The surface that the binder covers is helical, with aliphatic side chains interspersed among charged and polar ones. It belongs to a DUF4164 family protein from Microvirga, and the sequence used here may represent a single domain: MSEPELIAELHRVAAACKRLNQEATRAIERQRFSRDAQEVARAAQDEQAALAAMNRLMDRRRAVEGHLMRVRGQLRPLKSSLKNVMSA

The starting design is a 71-residue minibinder: SFERLLREIRRITRREARRLRTAGEVPPHSSLARWFVRRFARRHGGSEPTPAQEDRAEDVYYDALFFPDDR

Folding the sequences together gives this model.
Amino acid sequence: MSEPELIAELHRVAAACKRLNQEATRAIERQRFSRDAQEVARAAQDEQAALAAMNRLMDRRRAVEGHLMRVRGQLRPLKSSLKNVMSA
Amino acid sequence: SFERLLREIRRITRREARRLRTAGEVPPHSSLARWFVRRFARRHGGSEPTPAQEDRAEDVYYDALFFPDDR
């Protein structure tokens, strides 16, 4: 269960990736334009955190996508499998 | 035109998403997203995209990456 829940999760992950990409871009800009070494260091940390979070979301996407494929495959071929079992 | 750029981003990203899925690889999403947006803008106009154009291209990119089989 639940193909709709898995699709909704993919939409949430995609939206989160877009937000994190924007955060990484802003962190890069802070590094370019700040004269404060501590702010540059904080911005570099923010960039790395956003990139790490995006990598985890891409792993999450892969897991959810794989689960969705199994749900779709199980539902559709199941009728064929039952027919084959009953033919004996 | 910008609409042609969006269609091209969608086509290429869907193909890449399906290839990575088949290979079992995780895309390097941060570099790929920013790279695609800037490369396509430069390739098709030489002008930097407006913030609204970037936002729309990112929507198209992430939709294509996550739903490569949608119509």
């Amino acid at each position: 269960m639940s193909e709709p829940e898995l699709i909704a999760e993919l939409h949430r992950v995609a939206a989160a990736c877009k937000r994190l990409n924007q955060e990484a871009t802003r962190a890069i800009e802070r590094q370019r334009f700040s004269r404060d070494a501590q702010e540059v260091a904080r911005a570099a940390q923010d960039e790395q955190a956003a990139l790490a979070a995006m990598n985890r979301l891409m792993d999450r996407r892969r897991a959810v996508e794989g689960h969705l494929m199994r749900v779709r495959g199980q539902l559709r071929p199941l009728k064929s499998s039952l027919k084959n079992v009953m033919s004996a | 035109s910008f609409e042609r750029l969006l269609r091209e981003i969608r086509r290429i990203t869907r193909r890449e998403a399906r290839r990575l899925r088949t290979a079992g690889e995780v895309p390097p999403h941060s570099s790929l997203a920013r790279w695609f947006v800037r490369r396509f803008a430069r390739r098709h106009g030489g002008s930097e995209p407006t913030p609204a154009q970037e936002d729309r291209a990112e929507d198209v990119y992430y939709d294509a990456l996550f739903f490569p089989d949608d119509r």

All structures are predicted, and every statement about binding rests on a computed assessment of those models, with nothing measured.

In the starting model, the binder's third helix lies against the target's C17, K18 and N21. Near the binder's C-terminus, F66 and F67 cover the target's L10, H11, V13 and A14. Elsewhere, binder H29 meets target M54 and N55, and binder R21 forms a salt bridge with target E65. All mutations are in the binder, and each variant is built on and compared with the running best.

The variant A33Y outperforms the starting design in silico. The alanine, in the second helix, only grazes target N21, and the tyrosine brushes N21 and T25. Binder V26 also gains packing against target D59, so the benefit may be indirect, arising from a small change in how the binder sits. A33Y is carried forward.

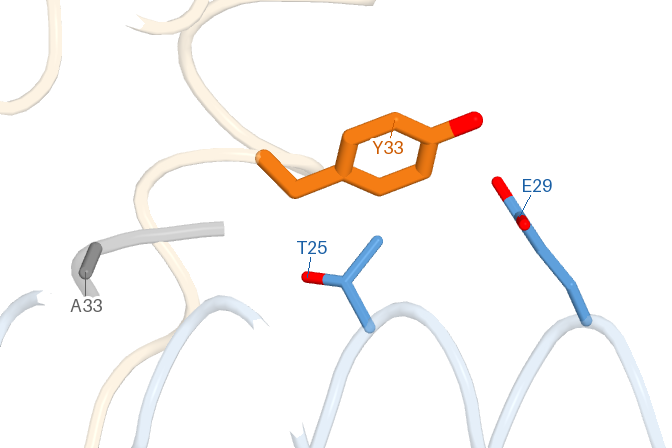
A33Y near target T25 and E29, with the old binder laid onto the new pose and, as in all close-ups, the old side chain gray, the new one orange and target residues blue. The close-ups each come from a single predicted structure, whose polar contacts are dashed; the text follows the consensus of the predictions, so the two can differ.

H29S+D59R+Y62S+F67Y is predicted to bind far more weakly, and the model cannot place it reliably. In the running best, binder H29 packs against target L51 and M54, Y62 against C17, K18 and N21, and F67 against L10 and H11. The serines remove bulk, while D59R puts a positive charge where an aspartate paired with target K18. Any of these changes could contribute.

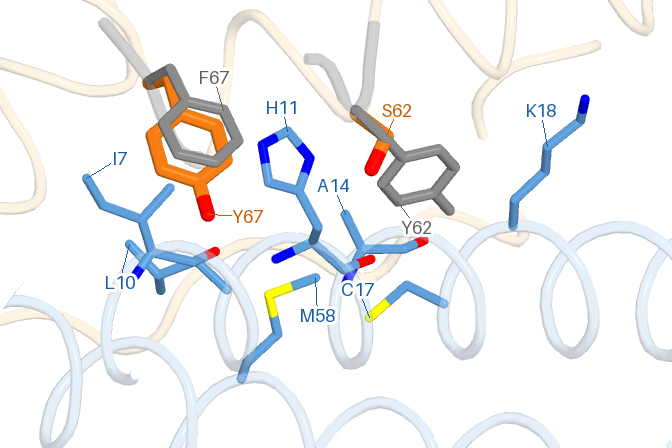
Y62S and F67Y on the earlier pose, with target L10, H11, C17 and K18.

D55E is expected to hurt. The aspartate, in the third helix, forms a salt bridge with target K18, whereas the glutamate finds no stable partner. Packing of binder P27 on target M58 and of binder Y62 on target N21 also disappears. Since the charge is unchanged, the extra methylene probably leaves the carboxylate poorly positioned.

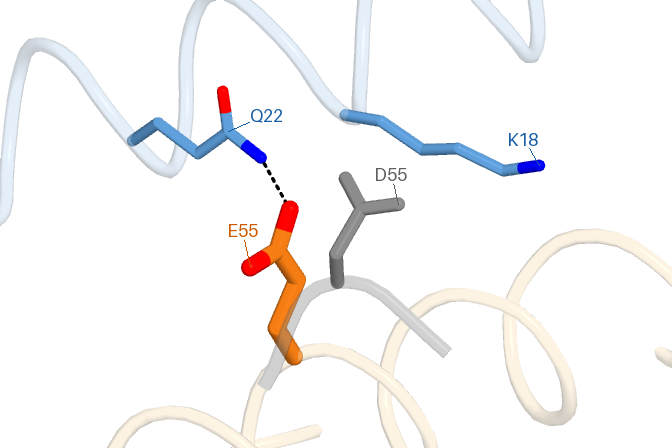
D55E beside target K18 and Q22.

V26E+H29P+Y33L+D55F underperforms severely in silico, with no dependable binding mode. It alters the binder loop residues that rest on target M58, D59 and R62 (V26) and on L51 and M54 (H29), replaces the lightly touching Y33, and removes the D55 salt bridge to target K18. The individual effects cannot be separated.

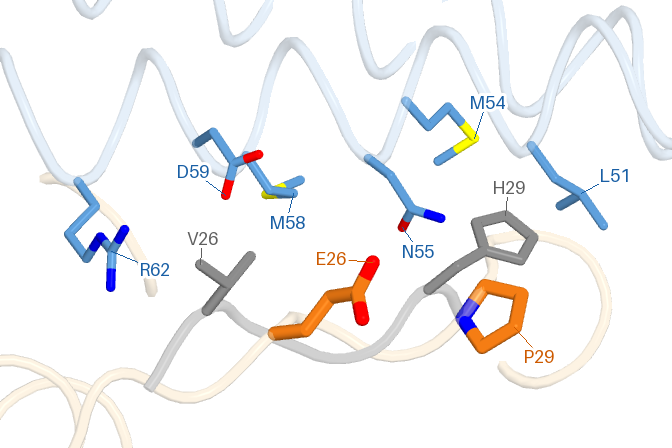
V26E and H29P on the earlier pose, with target L51, M54, M58, D59 and R62.

A17E+E58N+L65I+F67R is predicted to be strongly deleterious, and its position on the target is uncertain. Before mutation, binder A17 skims target R61, E58 packs on K18 and hydrogen bonds to N21 and Q22, and L65 touches M58 while making a backbone hydrogen bond to R61. Replacing F67 with a charged arginine beside target L10 is a plausible liability, though it is not isolated here.

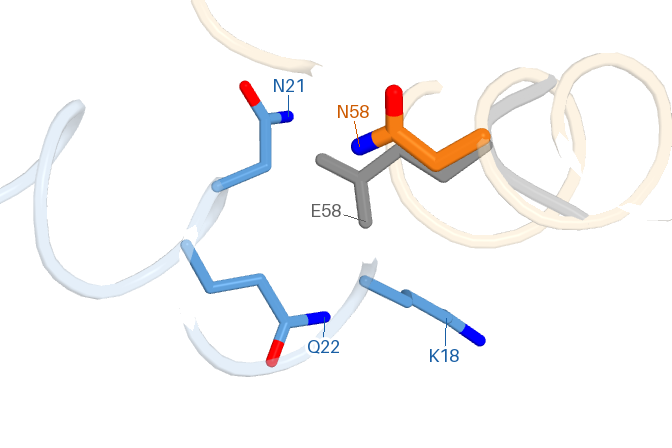
E58N on the earlier pose, with target K18, N21 and Q22.

For R21E+D55A+E58D+F66Q, the prediction is much weaker binding with no settled pose. The acidic target E65 loses its arginine partner, binder D55 can no longer pair with target K18, and the side chain reaching N21 and Q22 is shortened. A polar glutamine also replaces binder F66, which spans target L10, V13, A14, C17, M58 and R61. Both electrostatic and hydrophobic complementarity probably suffer.

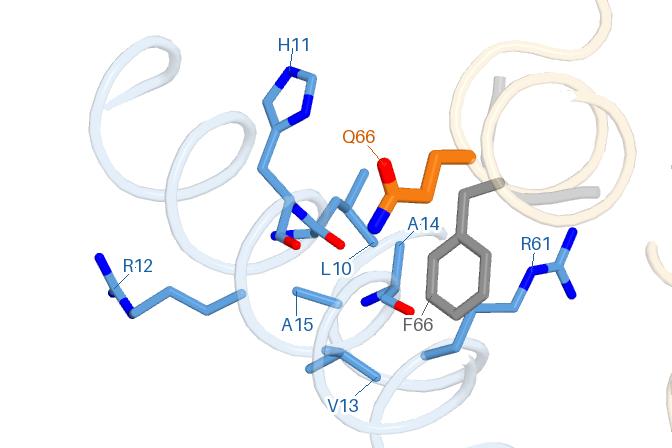
F66Q on the earlier pose, with target L10, V13, A14 and R61.

V26H is predicted to strengthen binding. The loop valine packs against target M58, D59 and R62. Histidine retains M58 and D59 and adds a hydrogen bond to the latter, which valine's side chain cannot make. This polar contact may explain the gain, which comes even though binder R21 stops packing on target E65. The mutation joins A33Y in the running best.

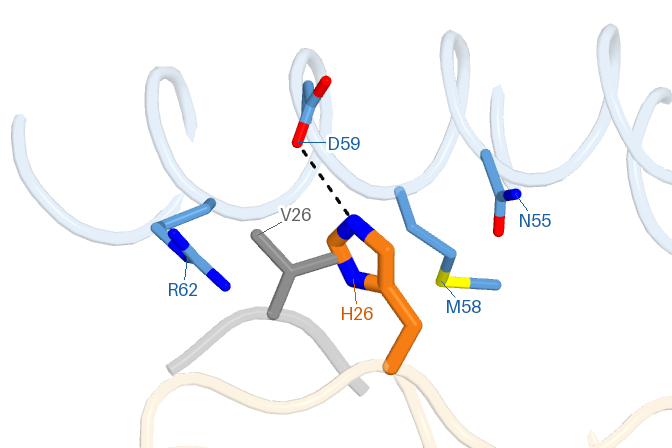
V26H among target N55, M58, D59 and R62.

D55F+Y62S is expected to hurt considerably and yields no trustworthy complex. Binder D55 supplies a salt bridge to target K18, while Y62 packs on C17 and K18 and hydrogen bonds to the C17 backbone. The variant thus removes both a charge and an aromatic ring from around the same lysine.

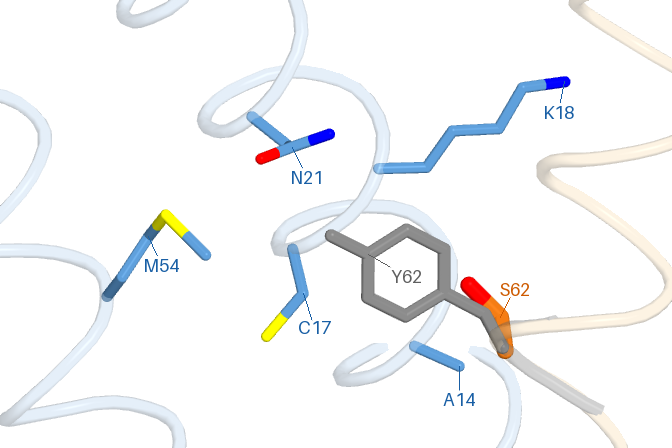
Y62S on the earlier pose, with target C17, K18 and N21.

D59N is predicted to weaken binding sharply. The aspartate forms a salt bridge with target K18, but the asparagine hydrogen bonds to target R61 in a different overall pose. The two side chains are almost the same size, which suggests that the negative charge helps hold the third helix in register.

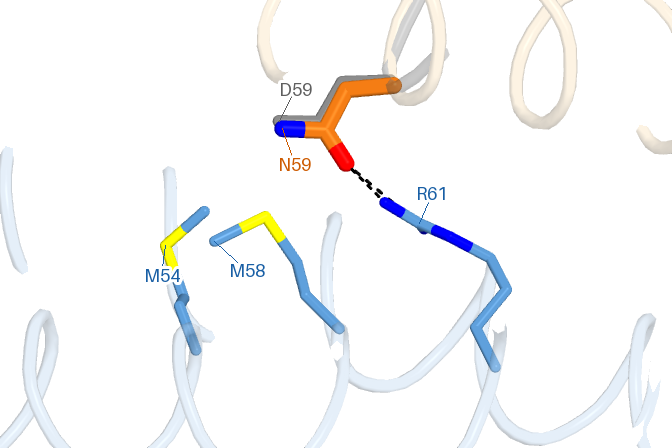
D59N with target M54, M58 and R61, the old binder laid onto the new pose.

On its own, Y62S is predicted to be highly deleterious, leaving the binder without a well-defined placement. Serine keeps a hydroxyl but has neither the ring that packs on target C17 and K18 nor tyrosine's reach toward the C17 backbone. This mutation could therefore suffice to explain the losses of the earlier variants containing it.

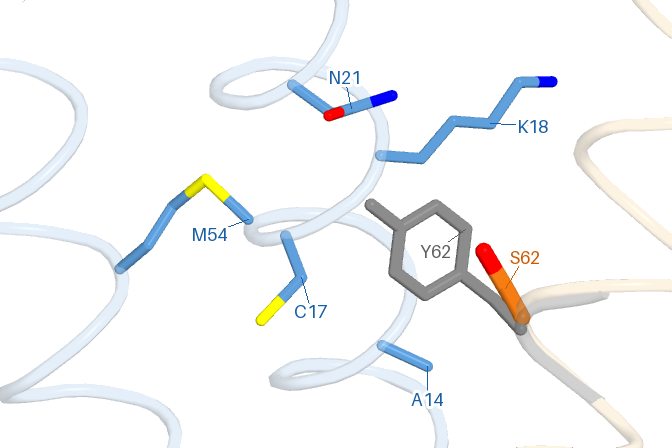
Y62S alone on the earlier pose, beside target A14, C17 and K18.

Y62D likewise underperforms by a wide margin in silico, again without a reliable pose. An aspartate might in principle attract target K18, but it gives up the tyrosine's packing on that residue and C17. Together with the serine result, this implies that the site needs bulk and reach that a short polar group cannot supply.

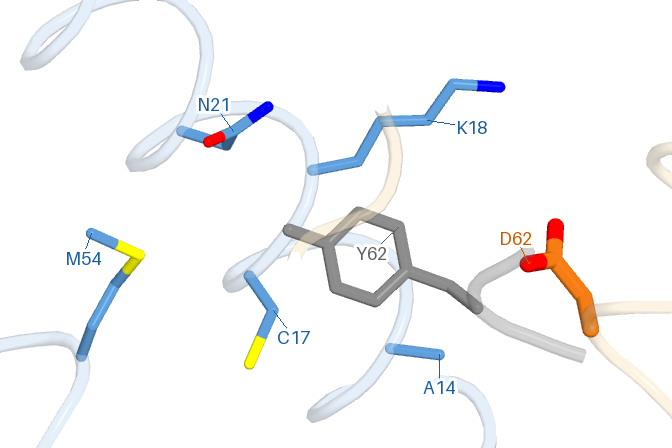
Y62D beside target C17, K18 and N21.

With F67L, the binder is predicted to bind far more weakly. Leucine still touches target L10 and H11, as phenylalanine does, but the neighbouring binder F66 loses L10. Binder R21 comes close to the like-charged target R61 and regains packing on E65, and binder D59 gains packing on target K18. The flat ring may support the whole hydrophobic cluster, although these shifts do not fully explain so large a loss.

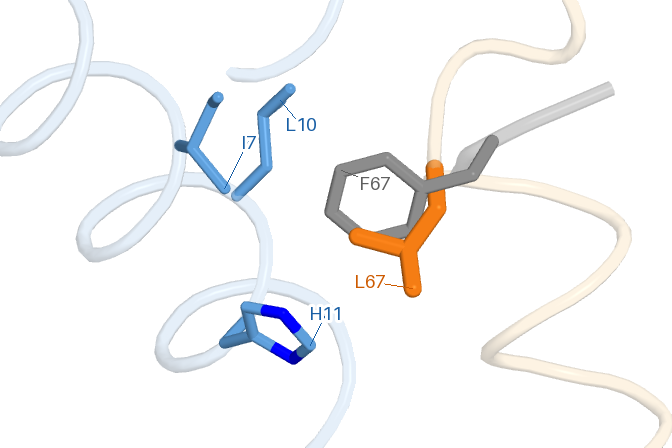
F67L against target I7, L10 and H11.

D55P+F67K is expected to hurt badly, and no credible pose emerges. Proline removes the salt bridge to target K18 and may distort the binder's third helix, while lysine puts a charge where a ring covered target L10 and H11. Both positions have already proved sensitive to milder mutations.

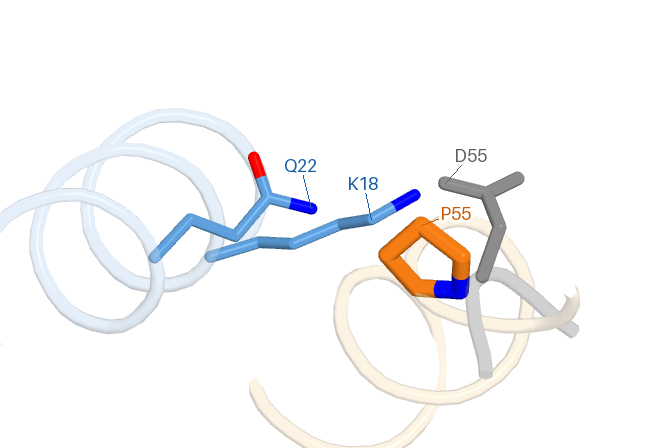
D55P on the earlier pose, with target K18 and Q22.

S30H+D69E is predicted to be beneficial. The loop serine scarcely reaches target N21, whereas the larger histidine packs on target I28. Binder position 69 makes no lasting contact as either acid. The added packing is the likelier cause, though neither mutation is tested alone, and the gain comes despite binder R21 approaching target R61. Both mutations pass into the running best.

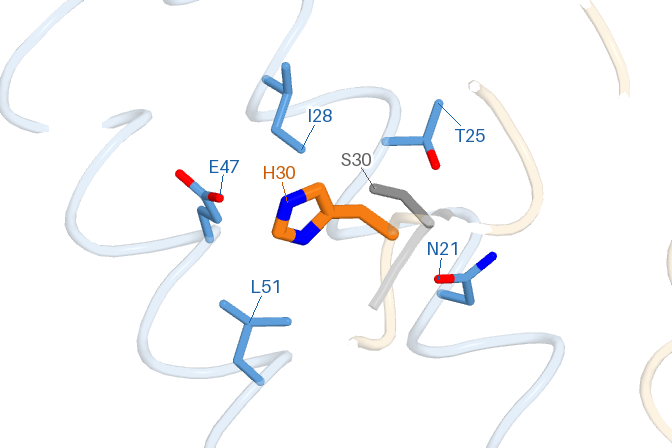
S30H with target N21, T25, I28 and L51.

P27F+E58F+L65M+F67W is predicted to bind much more weakly and cannot be positioned with confidence. In the running best, binder P27 packs on target M58, L65 lightly touches it, E58 engages K18 and Q22, and F67 covers L10 and H11. The replacements are hydrophobic and mostly larger, so crowding is possible, as is a loss of loop rigidity without the proline.

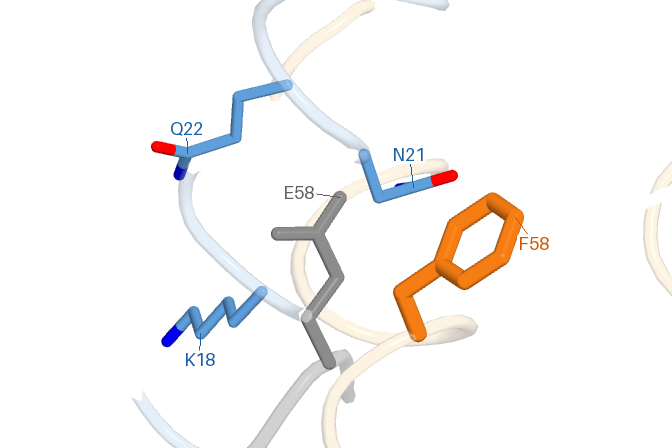
E58F beside target K18, N21 and Q22.

Y33F+F66L underperforms heavily in silico, with its binding mode unresolved. Binder Y33 by now has no consistent target contact, whereas F66 still lies across target L10, V13, A14, C17, M58 and R61. Suspicion falls on the smaller leucine, which may not fill that space, but an indirect role for the tyrosine hydroxyl cannot be excluded.

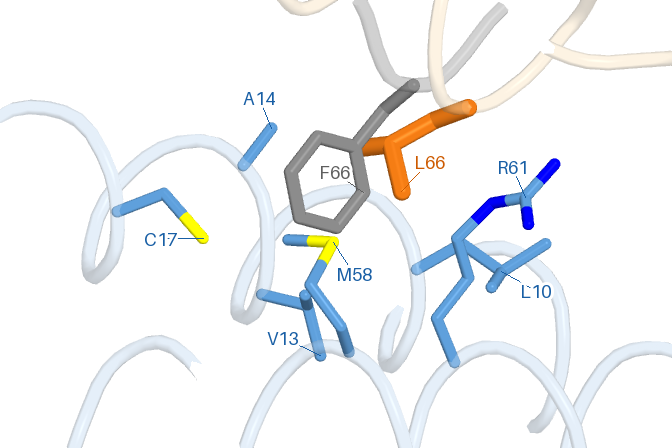
F66L among target L10, V13, A14, C17, M58 and R61.

H29P alone is predicted to weaken binding greatly. The loop histidine packs on target L51 and M54 and hydrogen bonds to N55, while proline keeps only L51. In this background, the smaller residue apparently leaves M54 and N55 uncovered with nothing to compensate.

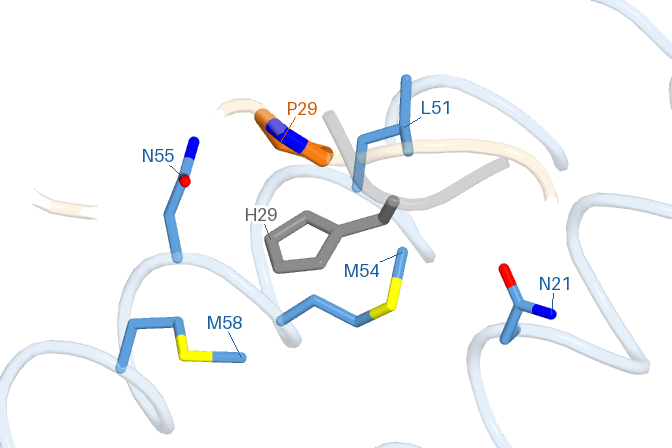
H29P beside target L51, M54 and N55.

L5F+H29P+W35E+E58L outperforms the running best in silico. Here the proline packs on target M54 and N55, and binder H30 moves from target I28 to L51 and M54, covering the residues that H29 had packed on. Leucine at binder position 58 gives up the hydrogen bond to target Q22 but packs on K18, N21 and Q22, whose aliphatic stems can accommodate it. Binder positions 5 and 35 have no persistent target contact before or after.

Elsewhere, binder E48 gains a salt bridge to target R32, while binder H26 loses its hydrogen bond to target D59 and binder F66 loses target C17. The rearranged loop may explain why proline is tolerated here, but no single mutation can be credited. The whole set is retained.

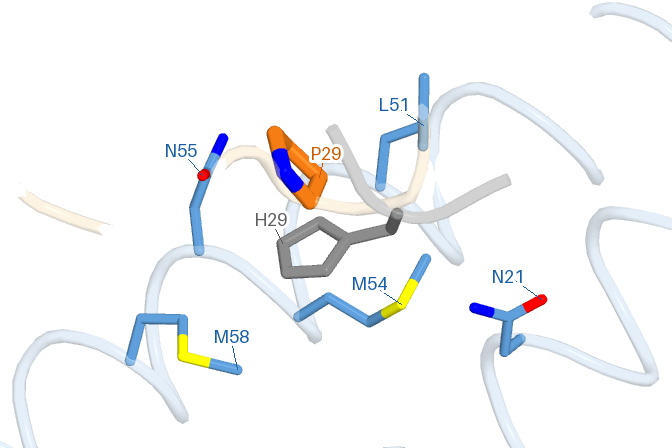
H29P in the combined variant, with target L51, M54, N55 and M58.

This variant is the overall best and is predicted to bind far more tightly than the starting design, with a confidently modelled interface. It carries L5F+V26H+H29P+S30H+A33Y+W35E+E58L+D69E: SFERFLREIRRITRREARRLRTAGEHPPPHSLYREFVRRFARRHGGSEPTPAQEDRALDVYYDALFFPEDR

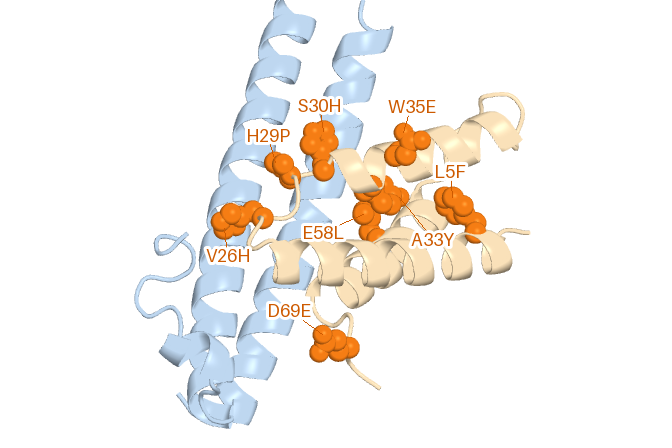
The final complex, with the target pale blue, the binder pale orange and side chains that differ from the start as orange spheres.

The predictions favor a binder that surrounds target K18 with negative charge and covers the adjacent hydrophobic surface with aromatic rings. They call for aspartates at binder positions 55 and 59, tyrosine at 62 against target C17 and K18, and phenylalanine at 67 against L10 and H11. Phenylalanine at 66 appears similarly important, although it is only changed in combination.

The periphery offers more freedom. The models favor tyrosine over alanine at binder position 33, histidine at 26 near target D59 and R62, and a loop at 29 and 30 that keeps target L51, M54 and N55 covered. Leucine is accommodated at binder position 58 in the final combination. The changes they disfavor are lengthening the acid at 55, neutralizing the one at 59, shrinking the aromatic anchors, and introducing proline at 29 without accompanying changes.